Biochemist: The target is a DNA-binding MarR family transcriptional regulator from Catenuloplanes.

Its sequence is: MASDRDPDVAAAVDAAADGLLTAFDDDLPQPLSASQLRAVLALESLPGGVNLRGLADRLGVVLSSASRLSDRLVAAGLLDRRQSDADRREVLVRLSPSGRRFLAEMRARRRERLARVLARMTPDDRAALRRGLEAFREAAD

The starting minibinder is: SNRELIEALFNLDESFADKIDEYLDDGSISDDEFERILDDYLAGVREAKREAEDSDVSAEYPTLIDLMMLYARQAERALRRRRRRRRRRRRRR

In silico complex, binder last:
């Protein structure tokens, strides 16, 4: 039976996003607070690292807050510290090899769960979804 | 003002993380007490969301709110899981 109205696309996207967030929570390799995860994600885009002021600026927090957060993440093994090549007195924080593995594993688990959902869709619906997401990404740019 | 609001969210999030650790690790916080703590956390996040809608904030602020909501859902599942285990133990005595 054909509907007289198209479904509200924004509401459908919102509902799908909710379902995806719920599906991933049990599979996180290590529980991180929102602030900790935000810091790890910010440092992923900075492979050479950043000093604490740079981290504080990216997170929008005062230096002491960035320092406490970095200490916790270093203790957890997700960040390490190194001397700057440009200034040996300057200490940079960056993702450790374990921190990069954490993000890689997080994303792999998310893709695996998405793959199980996608496998229940028809090939035509999967292709339509891919095209829709590509268009959305370009428009959001 | 934006920096003050982000700092407040950071402190709320870190305080909540400490409470989750206490709840899960040493049992010093009851299920009912943790539910109240979770409700307070959610109230703080929702207030911050309303405040952000009234101001010009960076893209990083909405992202932090989304991650805090995700973290709260993780905590809620942990609460429900522990309550189910305690109910099963009580049925067996």
């Amino acid at each position: 039976m054909a509907s007289d109205r198209d479904p509200d696309v924004a509401a459908a996207v919102d509902a799908a996003a909710d379902g995806l967030l719920t599906a991933f929570d049990d599979d996180l390799p290590q529980p991180l607070s929102a602030s900790q995860l935000r810091a790890v994600l910010a440092l992923e885009s900075l492979p050479g690292g950043v000093n604490l002021r740079g981290l504080a600026d990216r997170l929008g927090v005062v230096l002491s807050s960035a320092s406490r957060l970095s200490d916790r993440l270093v203790a957890a093994g997700l960040l390490d510290r190194r001397q700057s090549d440009a200034d040996r007195r300057e200490v940079l924080v960056r993702l450790s090899p374990s921190g990069r593995r954490f993000l890689a594993e997080m994303r792999a688990r998310r893709r695996e769960r998405l793959a199980r959902v996608l496998a229940r869709m028809t090939p035509d619906d999967r292709a339509a979804l891919r095209r829709g997401l590509e268009a959305f990404r370009e428009a959001a740019d | 003002s934006n920096r003050e609001l982000i700092e407040a969210l950071f402190n709320l999030d870190e305080s909540f993380a400490d409470k989750i650790d206490e709840y899960l690790d040493d049992g010093s916080i009851s299920d009912d007490e943790f539910e109240r703590i979770l409700d307070d956390y959610l109230a703080g996040v929702r207030e911050a969301k309303r405040e952000a809608e009234d101001s010009d904030v960076s893209a990083e602020y909405p992202t932090l709110i989304d991650l805090m909501m995700l973290y709260a859902r993780q905590a809620e599942r942990a609460l429900r899981r522990r309550r189910r285990r305690r109910r099963r133990r009580r049925r067996r005595r």

Structural biologist: All the structures and outcomes we discuss are computed predictions, not measurements.

Biochemist: I only have budget for swaps that improve binding. Does Asp13Ala in the binder qualify?

Structural biologist: It doesn't; predicted binding drops sharply. Asp13, on the binder's first helix, hydrogen-bonds to target Ser33 and Ser35 and to the backbone of Ala34 and Ser35. Alanine's methyl group cannot make those bonds, which may be why no reliable complex emerges. The starting design remains our baseline.

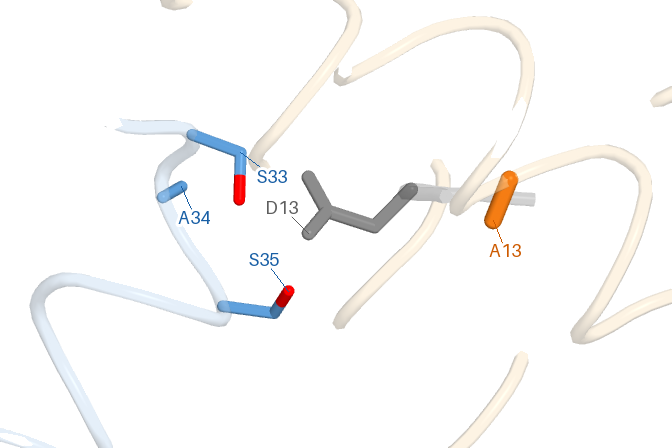
Asp13Ala, with the old side chain in gray, the new one in orange, and target Ser33, Ala34 and Ser35 in blue. These views use one predicted model apiece and draw its polar contacts as dashes; the discussion ignores those that don't recur across predictions.

Biochemist: Does Glu60Gln disrupt the binder's association with the target?

Structural biologist: No, predicted association is about the same. Glu60, on the binder's third helix, forms a salt bridge with target Arg38, while neutral glutamine finds no lasting partner. The bridge seems dispensable, but without a gain, the swap is dropped.

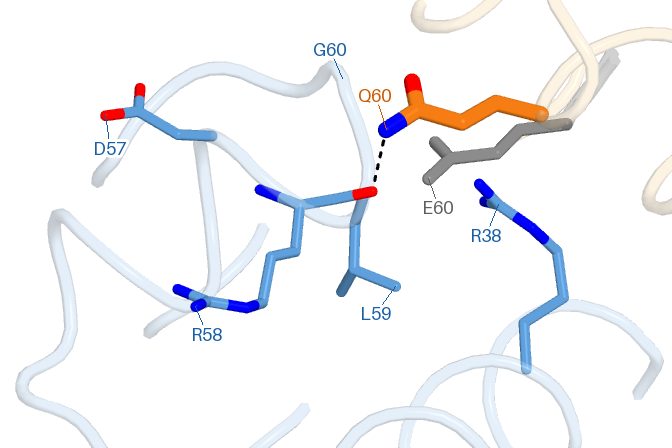
Glu60Gln, shown with target Arg38 and the stretch from Asp57 to Gly60.

Biochemist: Tell me whether Glu7Phe + Asp18Glu gains or loses affinity.

Structural biologist: It loses a great deal of predicted affinity. Binder Glu7 rests against target Val61 and hydrogen-bonds to Ser65 and the Val62 backbone, while binder Asp18 only grazes target Arg72. The variant has no dependable placement. I suspect the loss of Glu7's hydrogen bonds, but this step cannot separate the two swaps.

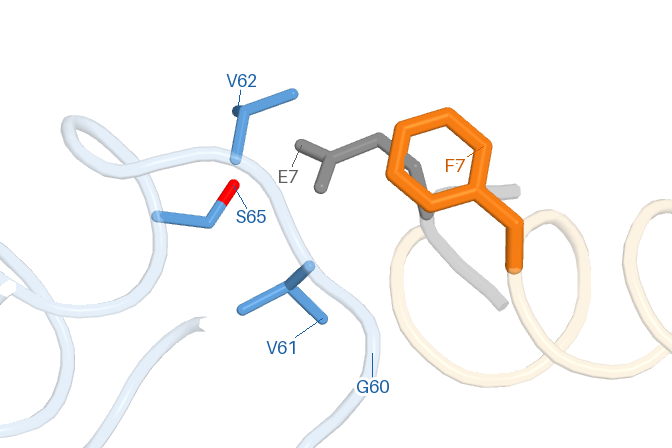
Glu7Phe beside target Gly60, Val61, Val62 and Ser65.

Biochemist: Does Ile6Leu + Glu7Leu earn a place in my budget?

Structural biologist: It doesn't; modelled binding goes down. In the baseline, Ile6 lies against target Gly60, in the loop that Glu7 also touches. With both leucines, the bound arrangement is uncertain. Position 7 again loses its polar tip, though the altered branching at position 6 could matter too.

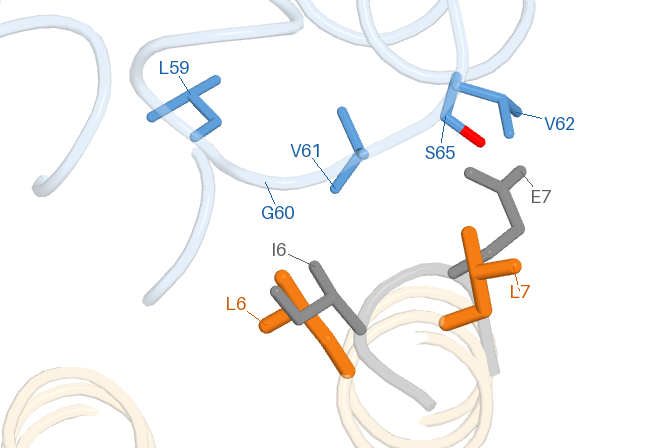
Ile6Leu + Glu7Leu, with target Leu59 through Val62 and Ser65.

Biochemist: Does Arg73Ala disrupt association?

Structural biologist: No, association is predicted to be essentially unaffected. Arg73, on the binder's third helix, pairs with the target's Asp18, and alanine makes no persistent contact. Exposed salt bridges often contribute little because water solvates the separate charges well, and that may apply here.

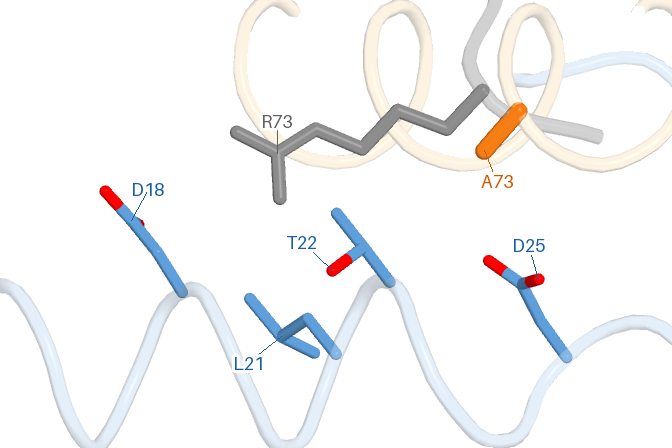
Arg73Ala, shown with target Asp18, Leu21, Thr22 and Asp25.

Biochemist: Does the Glu7Gln variant gain or lose affinity?

Structural biologist: It gains predicted affinity and becomes the baseline. Glutamine keeps the contact with target Val61 and the hydrogen bonds to Ser65 and the Val62 backbone, and adds packing against Val62. A neutral amide plausibly sits beside these valines more comfortably than a charge does.

The third helix shifts too. Binder Leu67 reaches target Leu37, and binder Leu70 trades target Leu21 for Asp25, which binder Gln74 stops touching. Back on the first helix, Glu14 loses its hydrogen bond to target Ser33. The gain therefore may not be purely local.

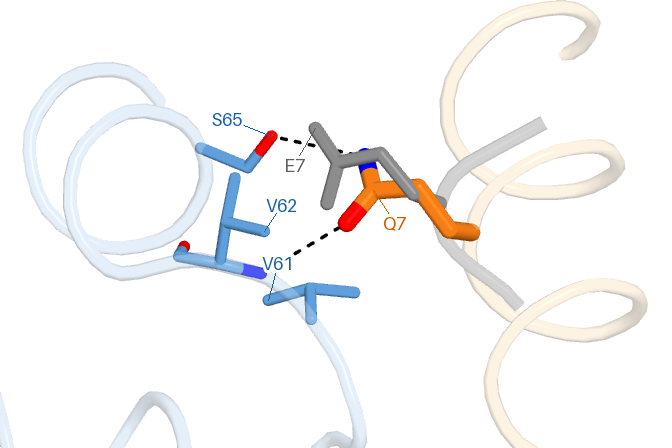
Glu7Gln beside target Val61, Val62 and Ser65.

Biochemist: On that baseline, is Arg77His worth paying for?

Structural biologist: No; computed binding is flat. This third-helix position exchanges a salt bridge with target Asp26 for packing against Asp25. Binder Tyr71 also picks up target Pro31, while binder Leu70 leaves target Asp25. The changes may roughly cancel, and arginine stays.

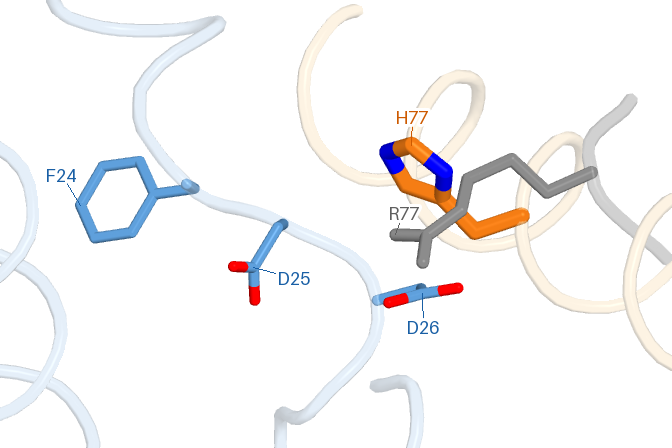
Arg77His near target Phe24, Asp25 and Asp26.

Biochemist: Does Leu67Lys + Arg73Lys disrupt association?

Structural biologist: Yes, severely, according to the prediction. In the baseline, Leu67 nestles against target Ala34 and Leu37, and binder Arg73 touches target Thr22. The variant yields no convincing complex. Since position 73 tolerates alanine in an earlier step, a charge on Leu67's nonpolar patch is the likelier cause, though neither lysine is tested alone.

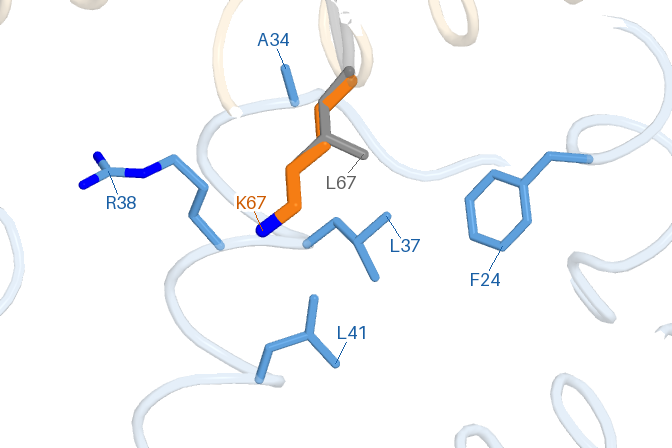
Leu67Lys overlaid on the earlier design's pose, with target Phe24, Ala34, Leu37, Arg38 and Leu41.

Biochemist: Tell me which way affinity moves with Arg3Tyr.

Structural biologist: Predicted affinity falls steeply. Arg3, at the start of the binder's first helix, leans on target Gly60 and hydrogen-bonds to the Val61 backbone. With tyrosine, the binder cannot be placed reliably. A rigid ring probably cannot reproduce arginine's flexible reach to that loop.

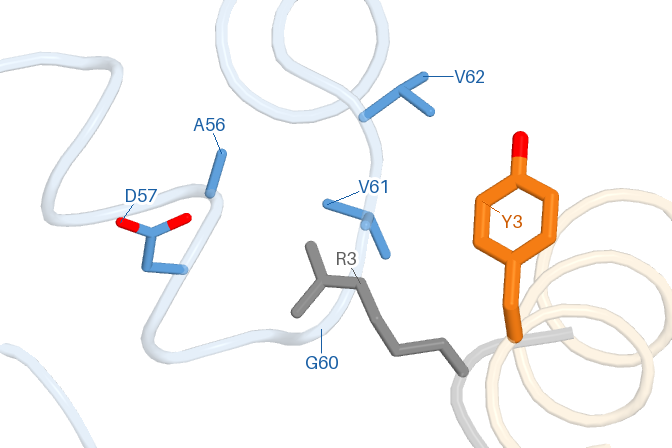
Arg3Tyr overlaid on the earlier design's pose, with target Ala56, Asp57 and Gly60 through Val62.

Biochemist: Does Gln7Met + Phe10His qualify as an improvement?

Structural biologist: It doesn't; expected binding is far weaker. Binder Phe10 sits among target Ser35, Val61, Ser65 and Leu69, and histidine is smaller and more polar. Methionine, meanwhile, lacks the amide that bonds to target Val62 and Ser65. No trustworthy bound structure results, and either swap could be responsible.

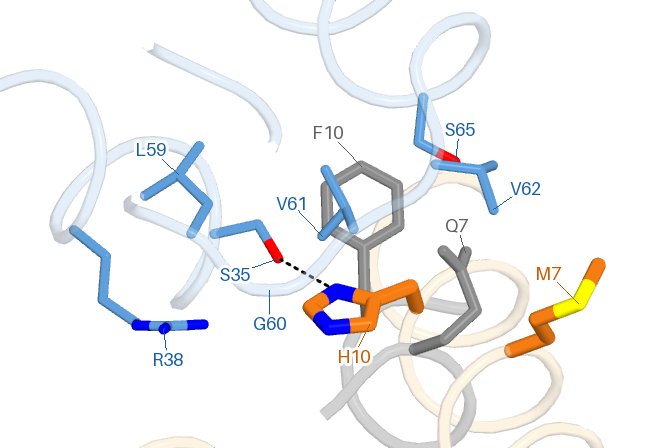
Gln7Met + Phe10His, with target residues including Ser35, Val61, Val62 and Ser65.

Biochemist: Does Gln7Trp alone disturb association?

Structural biologist: Yes, predicted association is badly disrupted. A bulky indole replaces the amide bonded to target Ser65 and the Val62 backbone, and the docking becomes uncertain. Only glutamate and glutamine have fared well here, suggesting that the site favors a slender side chain with an oxygen to accept hydrogen bonds.

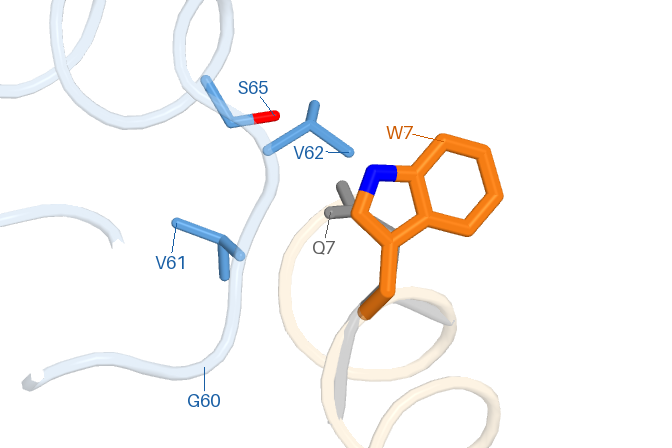
Gln7Trp overlaid on the earlier design's pose, with target Gly60, Val61, Val62 and Ser65.

Biochemist: Does Asp13Val gain or lose affinity?

Structural biologist: It loses heavily in the prediction. Valine is near aspartate's size, but its side chain cannot hydrogen-bond to target Ser33, Ala34 or Ser35, and no clear binding mode remains. Together with alanine, it suggests that filling this space without a polar group is insufficient.

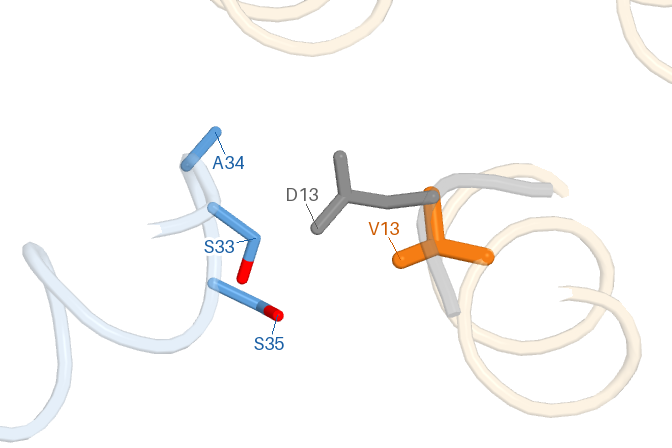
Asp13Val beside target Ser33, Ala34 and Ser35.

Biochemist: Does Asp66His + Ala78Leu qualify for the budget?

Structural biologist: It qualifies; predicted binding goes up, and both third-helix swaps join the baseline. His66 touches target Leu21, as aspartate does, while position 78 has no stable target contact before or after. Binder Leu67 loses touch with target Leu37. These contacts don't explain the gain. Removing a charge beside a leucine might help, but neither swap can be credited alone.

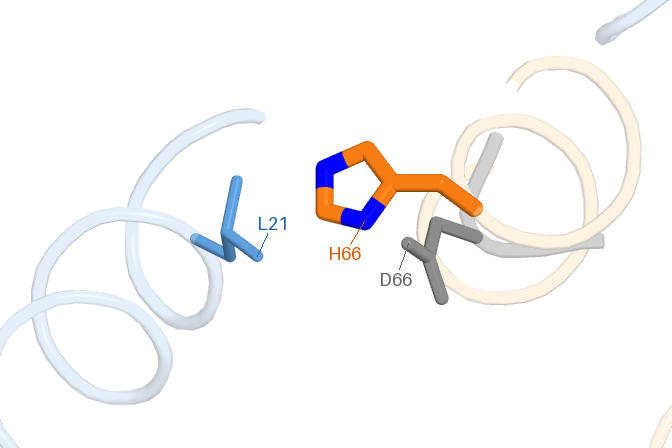
Asp66His next to target Leu21.

Biochemist: Does adding Leu64Phe disrupt association?

Structural biologist: No, modelled association is promoted, and the swap is carried forward. In the baseline, this third-helix leucine contacts only target Arg38. Phenylalanine keeps that contact and extends to Ala34 and Ser35. Its broad ring probably covers more of the target helix that binder Asp13 also grips.

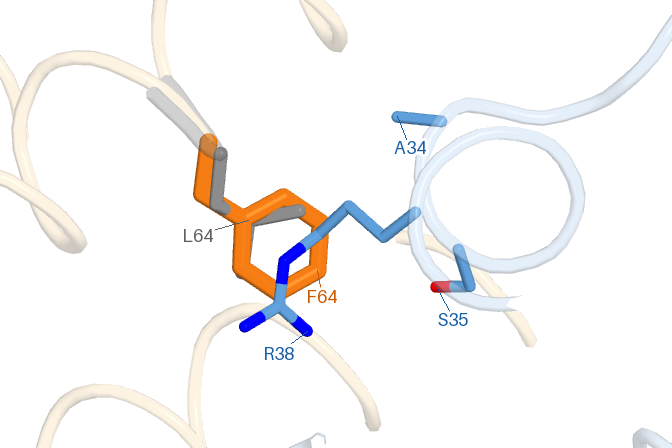
Leu64Phe with target Ala34, Ser35 and Arg38.

Biochemist: Tell me whether Ser15Ala + Tyr71Phe gains or loses affinity.

Structural biologist: Neither; predicted affinity is about unchanged, so the baseline stands. Binder position 15, on the first helix, has no consistent target partner either way. On the third helix, Phe71 lies against target Leu32 and Ser33 just as tyrosine does.

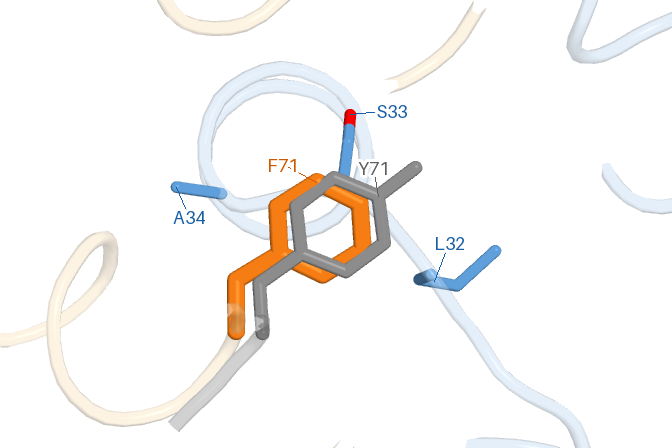
Tyr71Phe beside target Leu32, Ser33 and Ala34.

Biochemist: Should I spend anything on Asp13Glu?

Structural biologist: No; computed binding goes down. Glutamate still hydrogen-bonds to target Ser35 and the backbone of Ala34 and Ser35, but it now touches Ser33 without bonding to it. Binder Met68 also loses contact with target Ala34. The carboxylate apparently preserves much of the network, while the extra methylene compromises the fit.

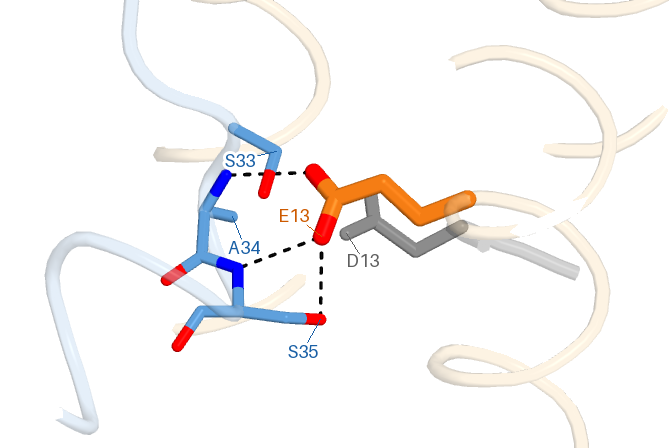
Asp13Glu with target Ser33, Ala34 and Ser35.

Biochemist: Does Tyr71Phe by itself disrupt association?

Structural biologist: No, predicted association hardly changes. Either ring rests on target Leu32 and Ser33, so the hydroxyl appears to add little. With no advantage to switching, the baseline keeps tyrosine.

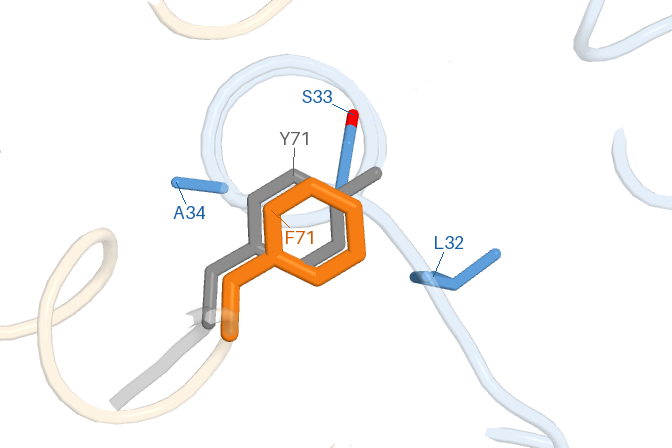
The single Tyr71Phe swap, with target Leu32, Ser33 and Ala34.

Biochemist: Is affinity gained or lost with Arg89Ser?

Structural biologist: Neither; expected affinity stays about level. Position 89 lies in the arginine-rich end of the binder's third helix, where neither side chain holds on to the target. Binder Leu67 gains a contact with target Arg38, without evident benefit, and the swap is left out.

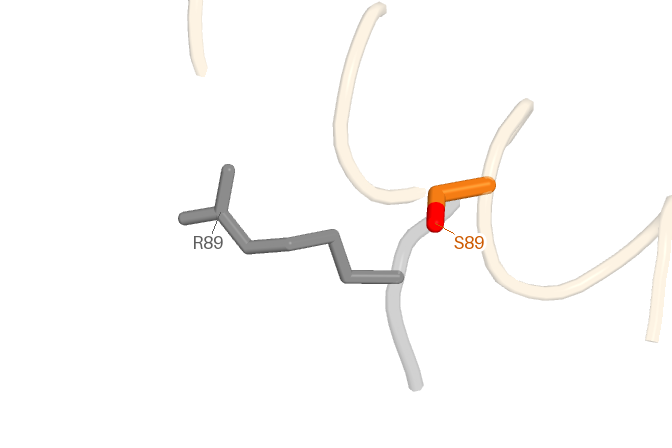
Arg89Ser, with no target residue near enough to be drawn.

Biochemist: Does Ile6Glu make the budget?

Structural biologist: It doesn't; predicted binding weakens. Isoleucine fits against target Gly60, whereas glutamate only brushes Arg38, Leu59 and Gly60, with no salt bridge to the arginine. Glycine leaves its backbone accessible, and a nonpolar side chain probably covers it better than a charged one.

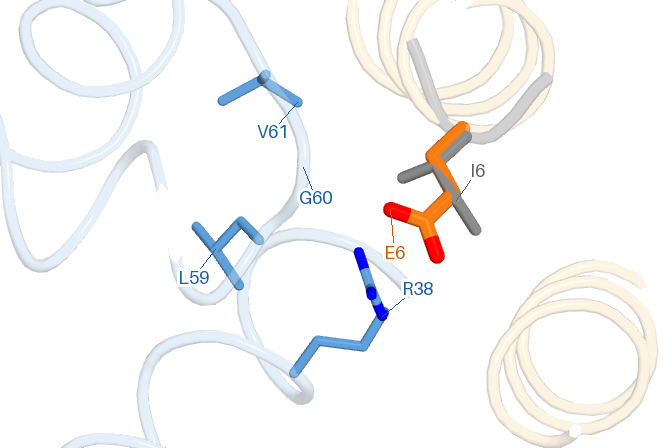
Ile6Glu near target Arg38, Leu59, Gly60 and Val61.

Biochemist: Which design comes out best overall?

Structural biologist: The one carrying Glu7Gln + Leu64Phe + Asp66His + Ala78Leu. It is predicted to bind far better than the starting design, and its interface is modelled with confidence.

Its sequence is: SNRELIQALFNLDESFADKIDEYLDDGSISDDEFERILDDYLAGVREAKREAEDSDVSAEYPTFIHLMMLYARQAERLLRRRRRRRRRRRRRR

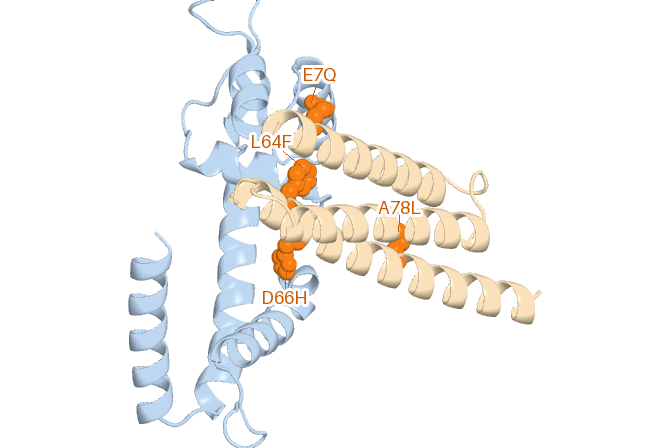
The whole final complex, with the target in pale blue, the binder in pale orange, and side chains that differ from the start as orange spheres.

Biochemist: So what does this target want from a binder?

Structural biologist: The predictions favor two closely fitted polar anchors on the binder's first helix. One is aspartate at 13, bonding to target Ser33 through Ser35, where even glutamate does worse. The other is glutamine at 7, bonding to target Ser65 and the Val62 backbone. Around them, they favor keeping binder Arg3 and nonpolar Ile6 against the target's Gly60 loop, and probably Phe10, although it is never changed alone.

On the third helix, they favor nonpolar coverage around target Ala34, with phenylalanine at 64 and probably leucine at 67. Either tyrosine or phenylalanine serves at 71, and His66 and Leu78 are supported only as a pair. The salt bridges from binder positions 60, 73 and 77 each look replaceable.

The swaps to avoid are those that put a nonpolar side chain at either anchor, tyrosine at 3, a negative charge at 6 or, less certainly, a positive charge at 67.